A nanobody against a bacterial glutaredoxin family protein

Let us begin with a phenylalanine. It lies on a strand of our target, a bacterial protein of the glutaredoxin family, with a second phenylalanine next to it and charged residues on either side. The binder facing it is a nanobody. A structure prediction model supplies every structure and binding outcome here, and none has been measured.

The target sequence: MKSKVTIYSRHGCHLCDVMKDQVVQIQSDLQFTIEIIYIDKNIELEEKYGEQVPVIMIDGDIHDFFKLNETRFRKALTS

The starting nanobody: QVQLQESGGGLVQPGGSLRLSCAASGRTSDIYAMSWFRQAPGKEREFVATANWDDGDTFYADSVQGRFTVSRDNAKNTVYLQMNSLKPEDTAVYYCAIDVLSNTYTLRQYWGQGTQVTVSS

Predicted complex (target, then binder):
């Protein structure tokens, strides 16, 4: 069963774009699904994540935010 | 478990400065990041600043960028928030938060009790 990777993002967010690109590139090597959730205009999500995006989760658990540590991410997906 | 103790809050005039400290104790071997949040009366808690523990990278809310500086002292397991050019809008309870690595490479977040900052003439 593949891991599910979720990224909370916002339109116009440079760090979010960097993390999304990085995760897509890693997907060429590793098996997992990606879900992108945009928090724009969602009051609850904006309050929870709004100034901390991007936030990346693996199978519903918070894994990283702002920048992705690629070595740690790959290790989490291969263990 | 991790315990967090904030200090340094108080009453200050607009344009003034304060320095907050937050010391982590207990199981502190896997600190990933320490952060500051704040909550004004009648408002939701909002992010202020983060210091990543390993490389020291910092991230700020837009509302404080250029006025506040977060820093850390890895040896003391302590994060600081230097607050300059304070405005009445900065009045809030300031909370320290810590993200620690778990056994499964997930982050767990713990919170302090908060310290009051009041900016008033």
């Amino acid at each position: 069963m593949k891991s599910k990777v979720t990224i909370y993002s916002r339109h116009g967010c440079h760090l979010c774009d960097v993390m999304k690109d990085q995760v897509v590139q890693i997907q060429s090597d590793l098996q997992f699904t990606i879900e992108i959730i945009y928090i724009d205009k969602n009051i609850e999500l904006e309050e929870k994540y709004g100034e901390q995006v991007p936030v990346i989760m693996i199978d519903g658990d918070i894994h990283d935010f702002f920048k992705l540590n690629e070595t740690r991410f790959r290790k989490a997906l291969t263990s | 478990q991790v315990q967090l103790q904030e200090s340094g809050g108080g009453l200050v005039q607009p344009g003034g400065s304060l320095r907050l400290s937050c010391a982590a104790s207990g199981r502190t071997s896997d600190i990933y990041a320490m952060s500051w949040f704040r909550q004004a009366p009648g408002k939701e808690r909002e992010f202020v600043a983060t210091a990543n523990w390993d490389d020291g990278d910092t991230f700020y809310a837009d509302s404080v960028q250029g006025r506040f500086t977060v820093s850390r002292d890895n040896a003391k397991n302590t994060v600081y928030l230097q607050m300059n050019s304070l405005k009445p809008e900065d009045t809030a309870v300031y909370y320290c938060a810590i993200d620690v690595l778990s056994n499964t490479y997930t982050l767990r977040q713990y919170w302090g009790q908060g310290t009051q900052v009041t900016v008033s003439s």

Numbering runs sequentially along each chain rather than by an antibody scheme. Our phenylalanine is the target's Phe65. The nanobody's CDR3 lies along the strand leading up to it, while CDR2 and part of the framework meet the target's Phe66 and Lys67 just beyond. Every mutation is in the nanobody, and each mutant is compared with the parent sequence, meaning the best design so far.

1. We start with Asp57 to Gln in CDR2 and Tyr105 to Trp in CDR3. Asp57 forms a salt bridge with the target's Lys67, while Tyr105 packs against its Ala76 and makes backbone hydrogen bonds to its His63 and Arg72. The mutant ranks far worse. No reliable binding pose emerges, so we cannot separate the lost charge from the larger ring.

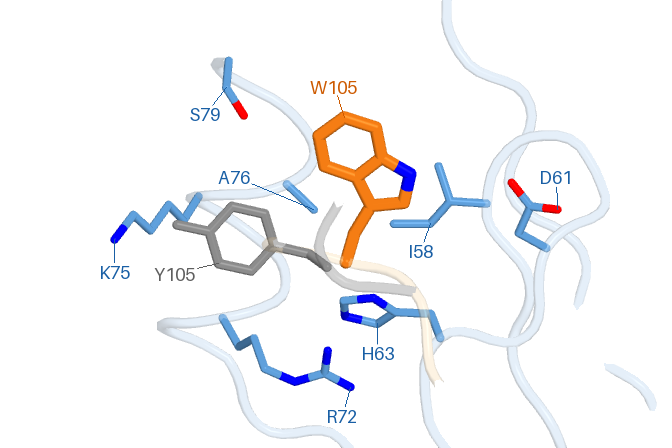
Tyr105 to Trp near the target's Asp61, His63, Arg72 and Ala76, with the old side chain gray, the new one orange and target residues blue. The close-ups each come from a single predicted structure, whose polar contacts are dashed; the description keeps to bonds found in a majority of the models.

2. Now take Tyr105 to His, with Thr106 to Ser. The tyrosine rests on the target's Ala76 and the threonine on its Asp61. Predicted affinity is higher, and this becomes the parent sequence. His105 keeps the tyrosine's contacts, adds packing on the target's Ile58 and Asp61, and hydrogen bonds to that aspartate, which Ser106 still touches. A compact polar ring plausibly suits this acidic spot, although the serine may share the credit.

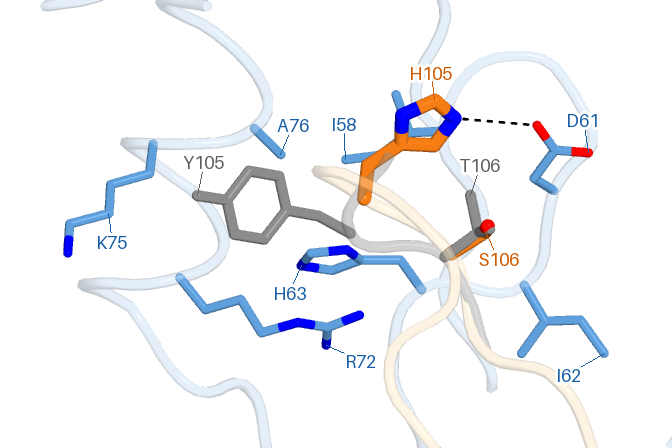
Tyr105 to His and Thr106 to Ser, beside the target's Ile58, Asp61, His63 and Ala76.

3. Here is Asp57 to Gln alone, at the salt bridge to the target's Lys67. The modelled interaction gets weaker. Glutamine still lies against the lysine but has no charge to pair with it, and the nanobody's Asp55 loses its bridge to Lys67 too. The lysine seems to favor an acidic partner.

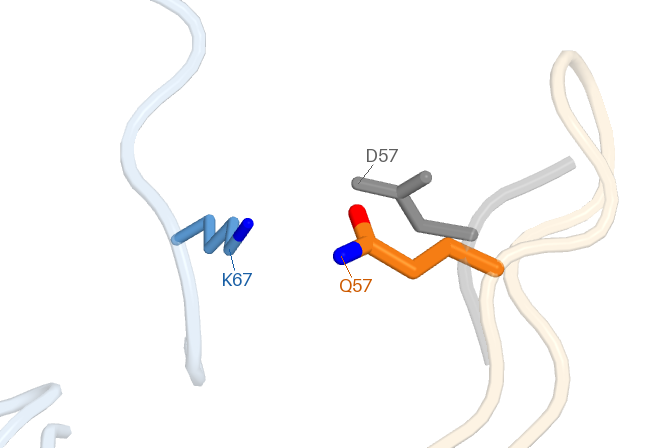
Asp57 to Gln, with the target's Lys67.

4. Next come Ala33 to Arg in CDR1 and Ser106 to Thr. The alanine touches the target's Phe65, and the serine its Asp61. We get what is expected to be a much weaker binder. Arg33 stays on Phe65 and even gains a salt bridge to the target's Asp64, but Thr106 only grazes the strand, and the nanobody's Asp99 and Phe47 leave the target's Phe65 and Gln52, respectively. Perhaps the long, charged arginine disturbs the surrounding fit, though it is not tested alone.

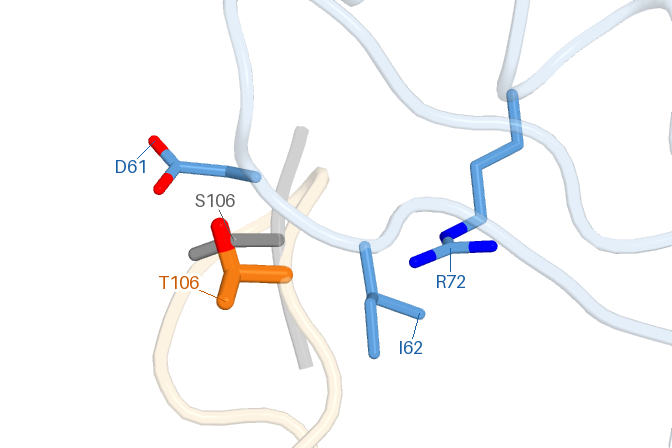
Ser106 to Thr, near the target's Asp61, Ile62 and Arg72.

5. This mutant combines Asp99 to Ala and Ser106 to Arg, both in CDR3. In the parent they contact the target's Phe65 and Asp61, respectively. The pair is predicted to impair binding severely, and the model finds no convincing pose. Arginine might look a natural partner for Asp61, but it may be too large here, or the loop may miss Asp99.

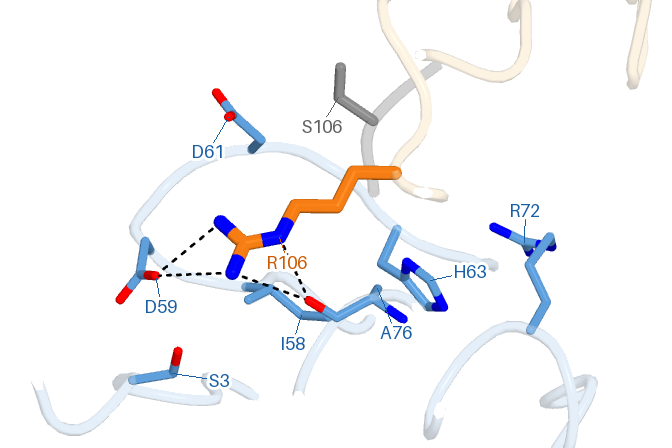
Ser106 to Arg, with the target's Ile58, Asp61, His63 and Arg72.

6. Consider Trp53 to Gly in CDR2, with Ser106 to Thr. The tryptophan has no stable contact with the target, while the serine sits on its Asp61. This one ranks worse. Thr106 keeps that contact, but the nanobody's Asp55 loses its bridge to the target's Lys67, and His105 trades the target's Ile58 for Lys75. Glycine may loosen CDR2, or threonine may nudge CDR3.

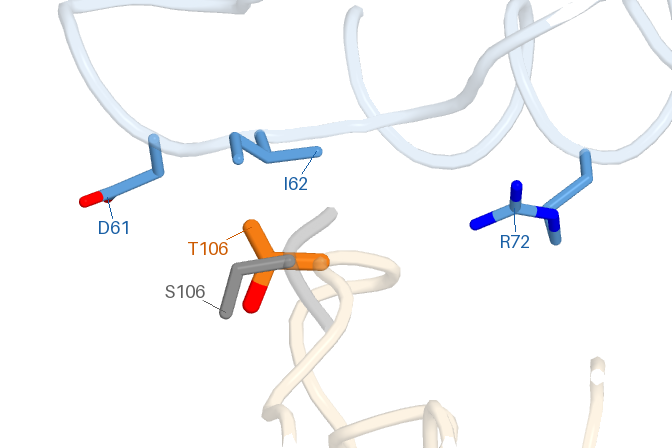
Ser106 to Thr, beside the target's Asp61, Ile62 and Arg72.

7. We turn to Tyr32 to Asp in CDR1, and Asp99 to Leu. Tyr32 hydrogen bonds to the target's Asp64 and packs against it and Arg72, while Asp99 touches the target's Phe65. Predicted affinity is far lower, with no dependable pose. Replacing the ring with an acid next to Asp64 could cost packing and add repulsion, but the leucine may contribute too.

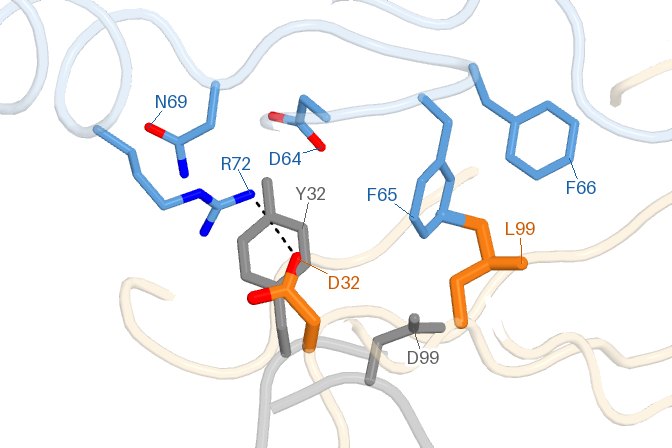
Tyr32 to Asp and Asp99 to Leu, near the target's Asp64, Phe65 and Arg72.

8. Within CDR3, we have Thr104 to Met and Leu107 to Gln. Thr104 just brushes the target's Ala76 and Ser79. Leu107 pairs backbone to backbone with the target's Ile62 and lays its side chain on His63 and Phe65. The modelled interaction gets much weaker, and the nanobody cannot be placed with confidence. A polar amide is probably a poor substitute for leucine against those rings, though the methionine's part is unknown.

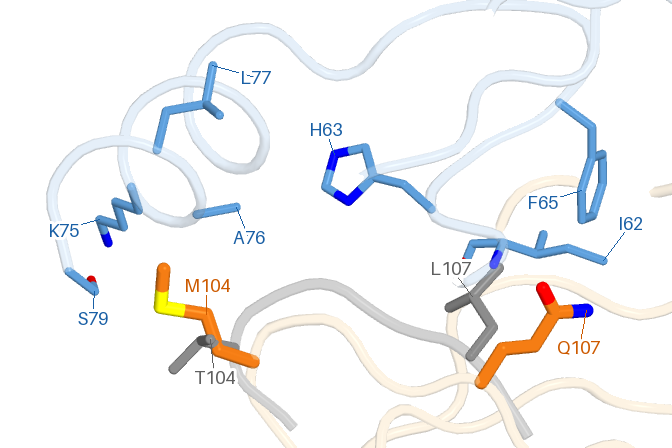
Leu107 to Gln and Thr104 to Met, overlaid on the parent's pose, with the target's Ile62, His63, Phe65 and Ala76.

9. Now for Tyr32 to Thr and, in CDR2, Phe59 to Asn. The tyrosine meets the target's Asp64 and Arg72, and the phenylalanine its Leu15 and Phe66. The result ranks far worse, without a trustworthy pose. Both mutations swap an aromatic ring for a small polar group, which presumably leaves too little surface for packing.

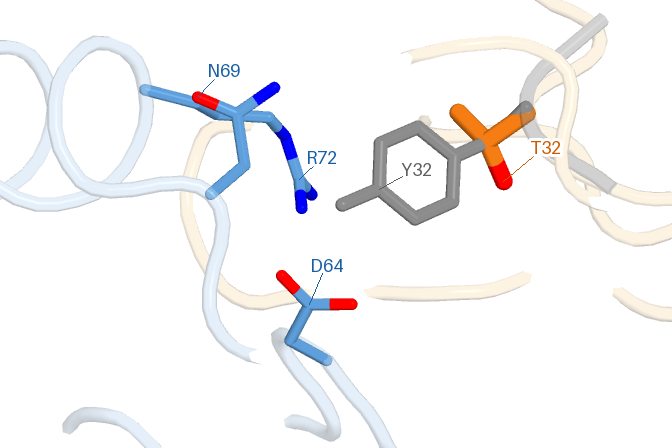
Tyr32 to Thr, overlaid on the parent's pose, with the target's Asp64, Asn69 and Arg72.

10. Leu107 to Phe comes on its own, at the residue that bonds to the backbone of the target's Ile62 and covers His63 and Phe65. It is predicted to impair binding greatly. Phe107 touches Ile62 and Phe65, but the backbone hydrogen bond and the His63 contact are gone. The nanobody's Ala33 and Ser106 also lose their partners. The bulkier ring likely pries CDR3 off the strand, so hydrophobicity alone is not enough.

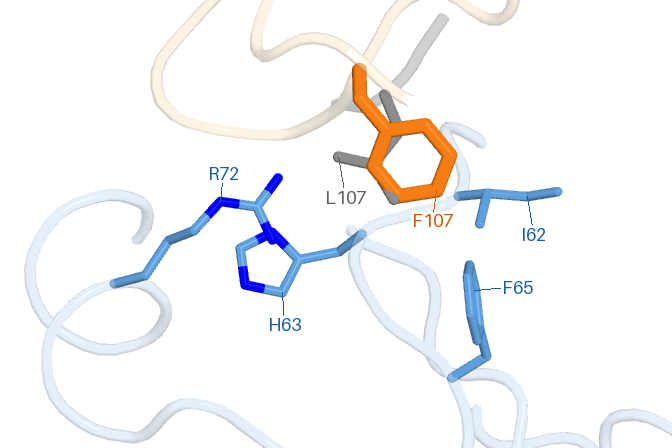
Leu107 to Phe, with the target's Ile62, His63 and Phe65.

11. Take Trp53 to Leu together with His105 to Tyr. Trp53 makes no lasting target contact, whereas His105 hydrogen bonds to the target's Asp61, His63 and Arg72. This is expected to be a weaker binder. Tyr105 packs on the same neighbors but loses the bonds to Asp61 and Arg72. That fits a preference for histidine, although Leu53, which stays clear of the target, could act indirectly.

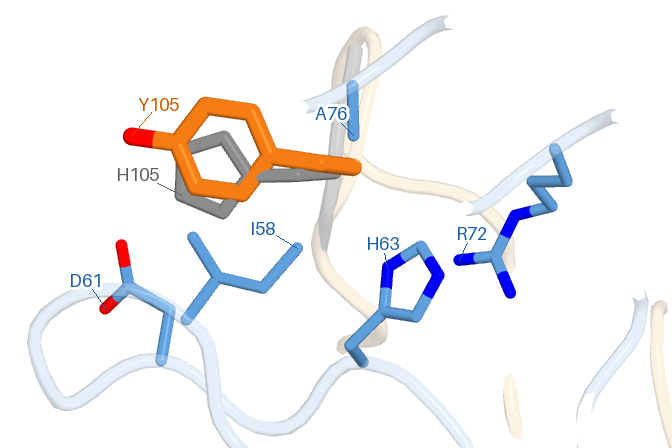
His105 to Tyr, among the target's Ile58, Asp61, His63, Arg72 and Ala76.

12. Further along CDR3 is Gln109 to Arg, at a position with no steady hold on the target. The modelled interaction gets stronger, and we carry the mutation forward. Arg109 lightly touches the target's Gln52 and Phe65, while hydrogen bonds from the nanobody's Phe47 and His105 to the target's Glu51 and Arg72, respectively, drop out. These contacts hardly explain the gain. Added positive charge may help near the target's acidic Glu47 and Glu51.

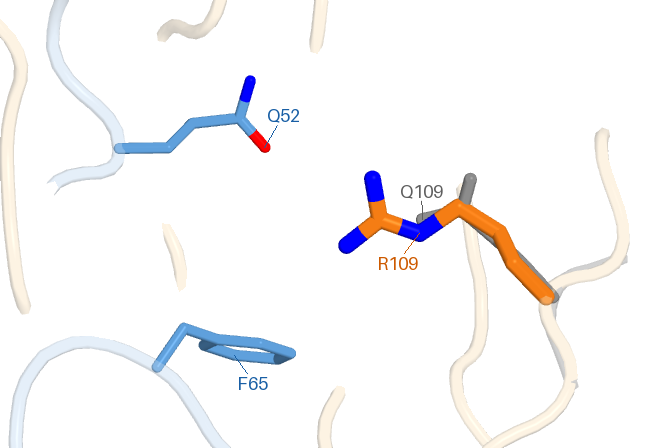
Gln109 to Arg, near the target's Gln52 and Phe65.

13. Here we pair Ala33 to Phe with Thr104 to Gly. Ala33 lies on the target's Phe65, and Thr104 skims its Arg72 and Ala76. The mutant ranks better and becomes the parent sequence. Phe33 reaches both Phe65 and Phe66 of the target, while the nanobody's Asp99 leaves Phe65. Gly104 makes no steady contact, but His105 regains its backbone bond to the target's Arg72. Ring packing is an attractive explanation, though glycine may also ease the turn of the loop.

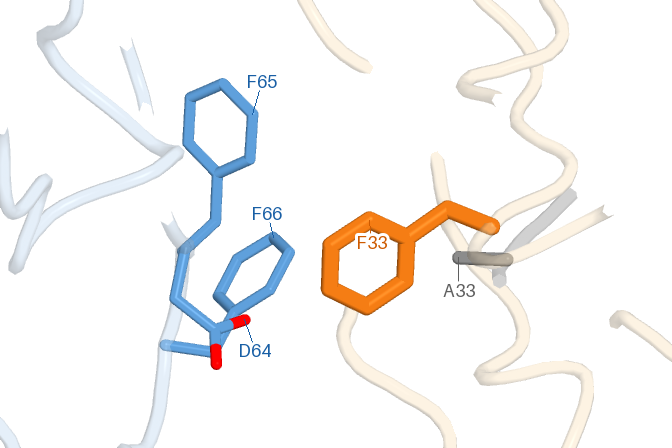
Ala33 to Phe, with the target's Asp64, Phe65 and Phe66.

14. We return to CDR2 for Asp57 to Tyr, where the aspartate packs against the target's Lys67 and pairs with its charge. Predicted affinity is lower. Tyrosine keeps the packing without the salt bridge, and the nanobody's His105 slips off the target's Ile58. As with glutamine, mere contact appears not to replace the charge.

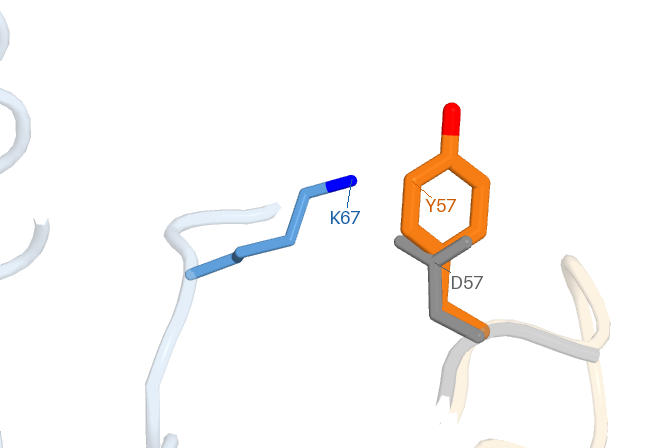
Asp57 to Tyr, beside the target's Lys67.

15. Next are Asp55 to Asn in CDR2 and Gly104 to Asp. Asp55 forms a salt bridge with the target's Lys67, and Gly104 has no regular partner. The mutant ranks about the same, so the parent sequence stays. Asn55 lets go of the lysine. Asp104 sits near the like charge of the target's Asp61, which loses its hydrogen bond to His105 and its contact with Ser106. These apparent losses do not explain the level result.

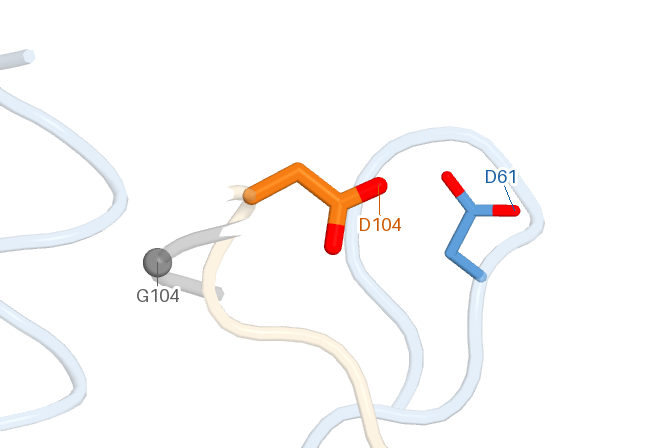
Gly104 to Asp, with the target's Asp61.

16. Asp55 to Asn appears again, now with Val100 to Leu in CDR3. Asp55 bridges to the target's Lys67, while Val100 has no consistent target contact. The combination is predicted to improve binding, and it is our new parent sequence. Neither new residue holds on to the target, and His105 leaves the target's Ile58, so the contacts offer no reason. Leucine might support the loop from within. At least the bridge from position 55 seems dispensable while Asp57 remains.

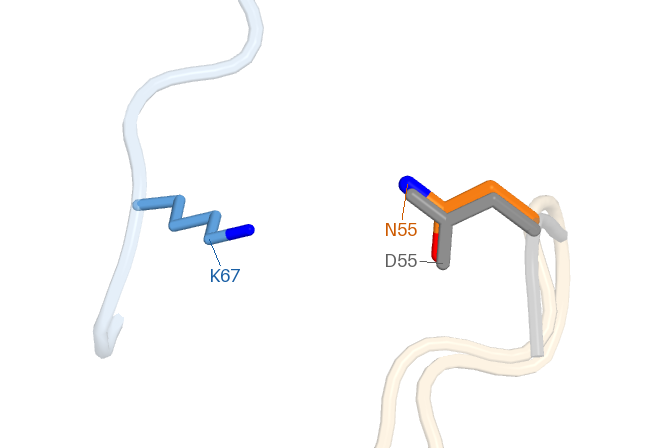
Asp55 to Asn, near the target's Lys67.

17. Now consider Phe59 to Leu and Ser106 to Ala. Phe59 spans the target's Leu15, Phe66 and Lys67, and Ser106 rests on its Asp61. The modelled interaction gets far weaker. Ala106 still touches Asp61, but Leu59 reaches only Phe66, and framework contacts with the target's Glu47, Glu51 and Gln52 fall away. Leucine is probably too small to cover this patch, though losing the serine hydroxyl may also matter.

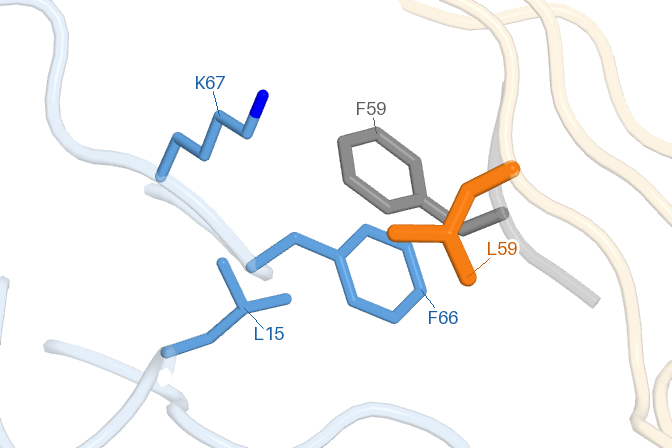
Phe59 to Leu, with the target's Leu15, Phe66 and Lys67.

The best design overall is mutant 16, which ranks far better than the start and has a confidently predicted interface. It carries Ala33 to Phe, Asp55 to Asn, Val100 to Leu, Thr104 to Gly, Tyr105 to His, Thr106 to Ser and Gln109 to Arg. In its model, Phe33 packs on the target's Phe65 but no longer on Phe66, and Arg109 hydrogen bonds to the target's Gln52.

The final sequence: QVQLQESGGGLVQPGGSLRLSCAASGRTSDIYFMSWFRQAPGKEREFVATANWDNGDTFYADSVQGRFTVSRDNAKNTVYLQMNSLKPEDTAVYYCAIDLLSNGHSLRRYWGQGTQVTVSS

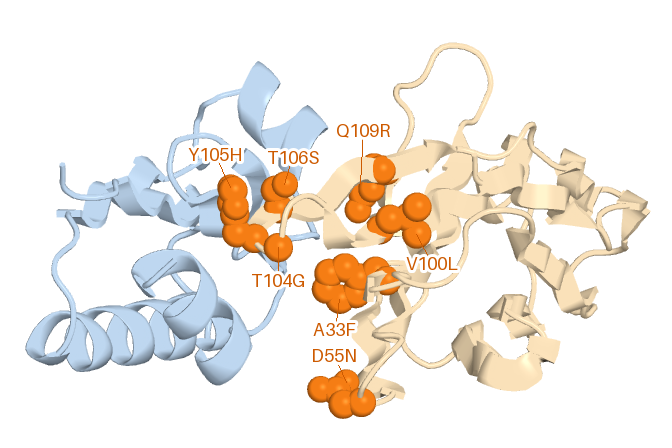
The whole final complex, with the target pale blue, the nanobody pale orange and the side chains that differ from the start as orange spheres.

So what does this target want? The predictions favor hydrophobic cover for its neighboring phenylalanines: the nanobody's Phe33 and Leu107 on Phe65, and its Phe47 and Phe59 on Phe66. They favor leucine at 107, with its backbone paired to the target's Ile62, and an acid at 57 facing the target's Lys67. Around that core, they favor the nanobody's Tyr32 against the target's Asp64 and Arg72, His105 and a small Ser106 beside its Asp61, and Arg109 near its Gln52.

The clearest things to avoid, by these predictions, are a bulky ring at 107 and a neutral residue at 57. With less certainty, because the mutations come in pairs, they also disfavor removing the rings at 32, 53 or 59, putting glutamine at 107, and placing arginine at 33 or 106.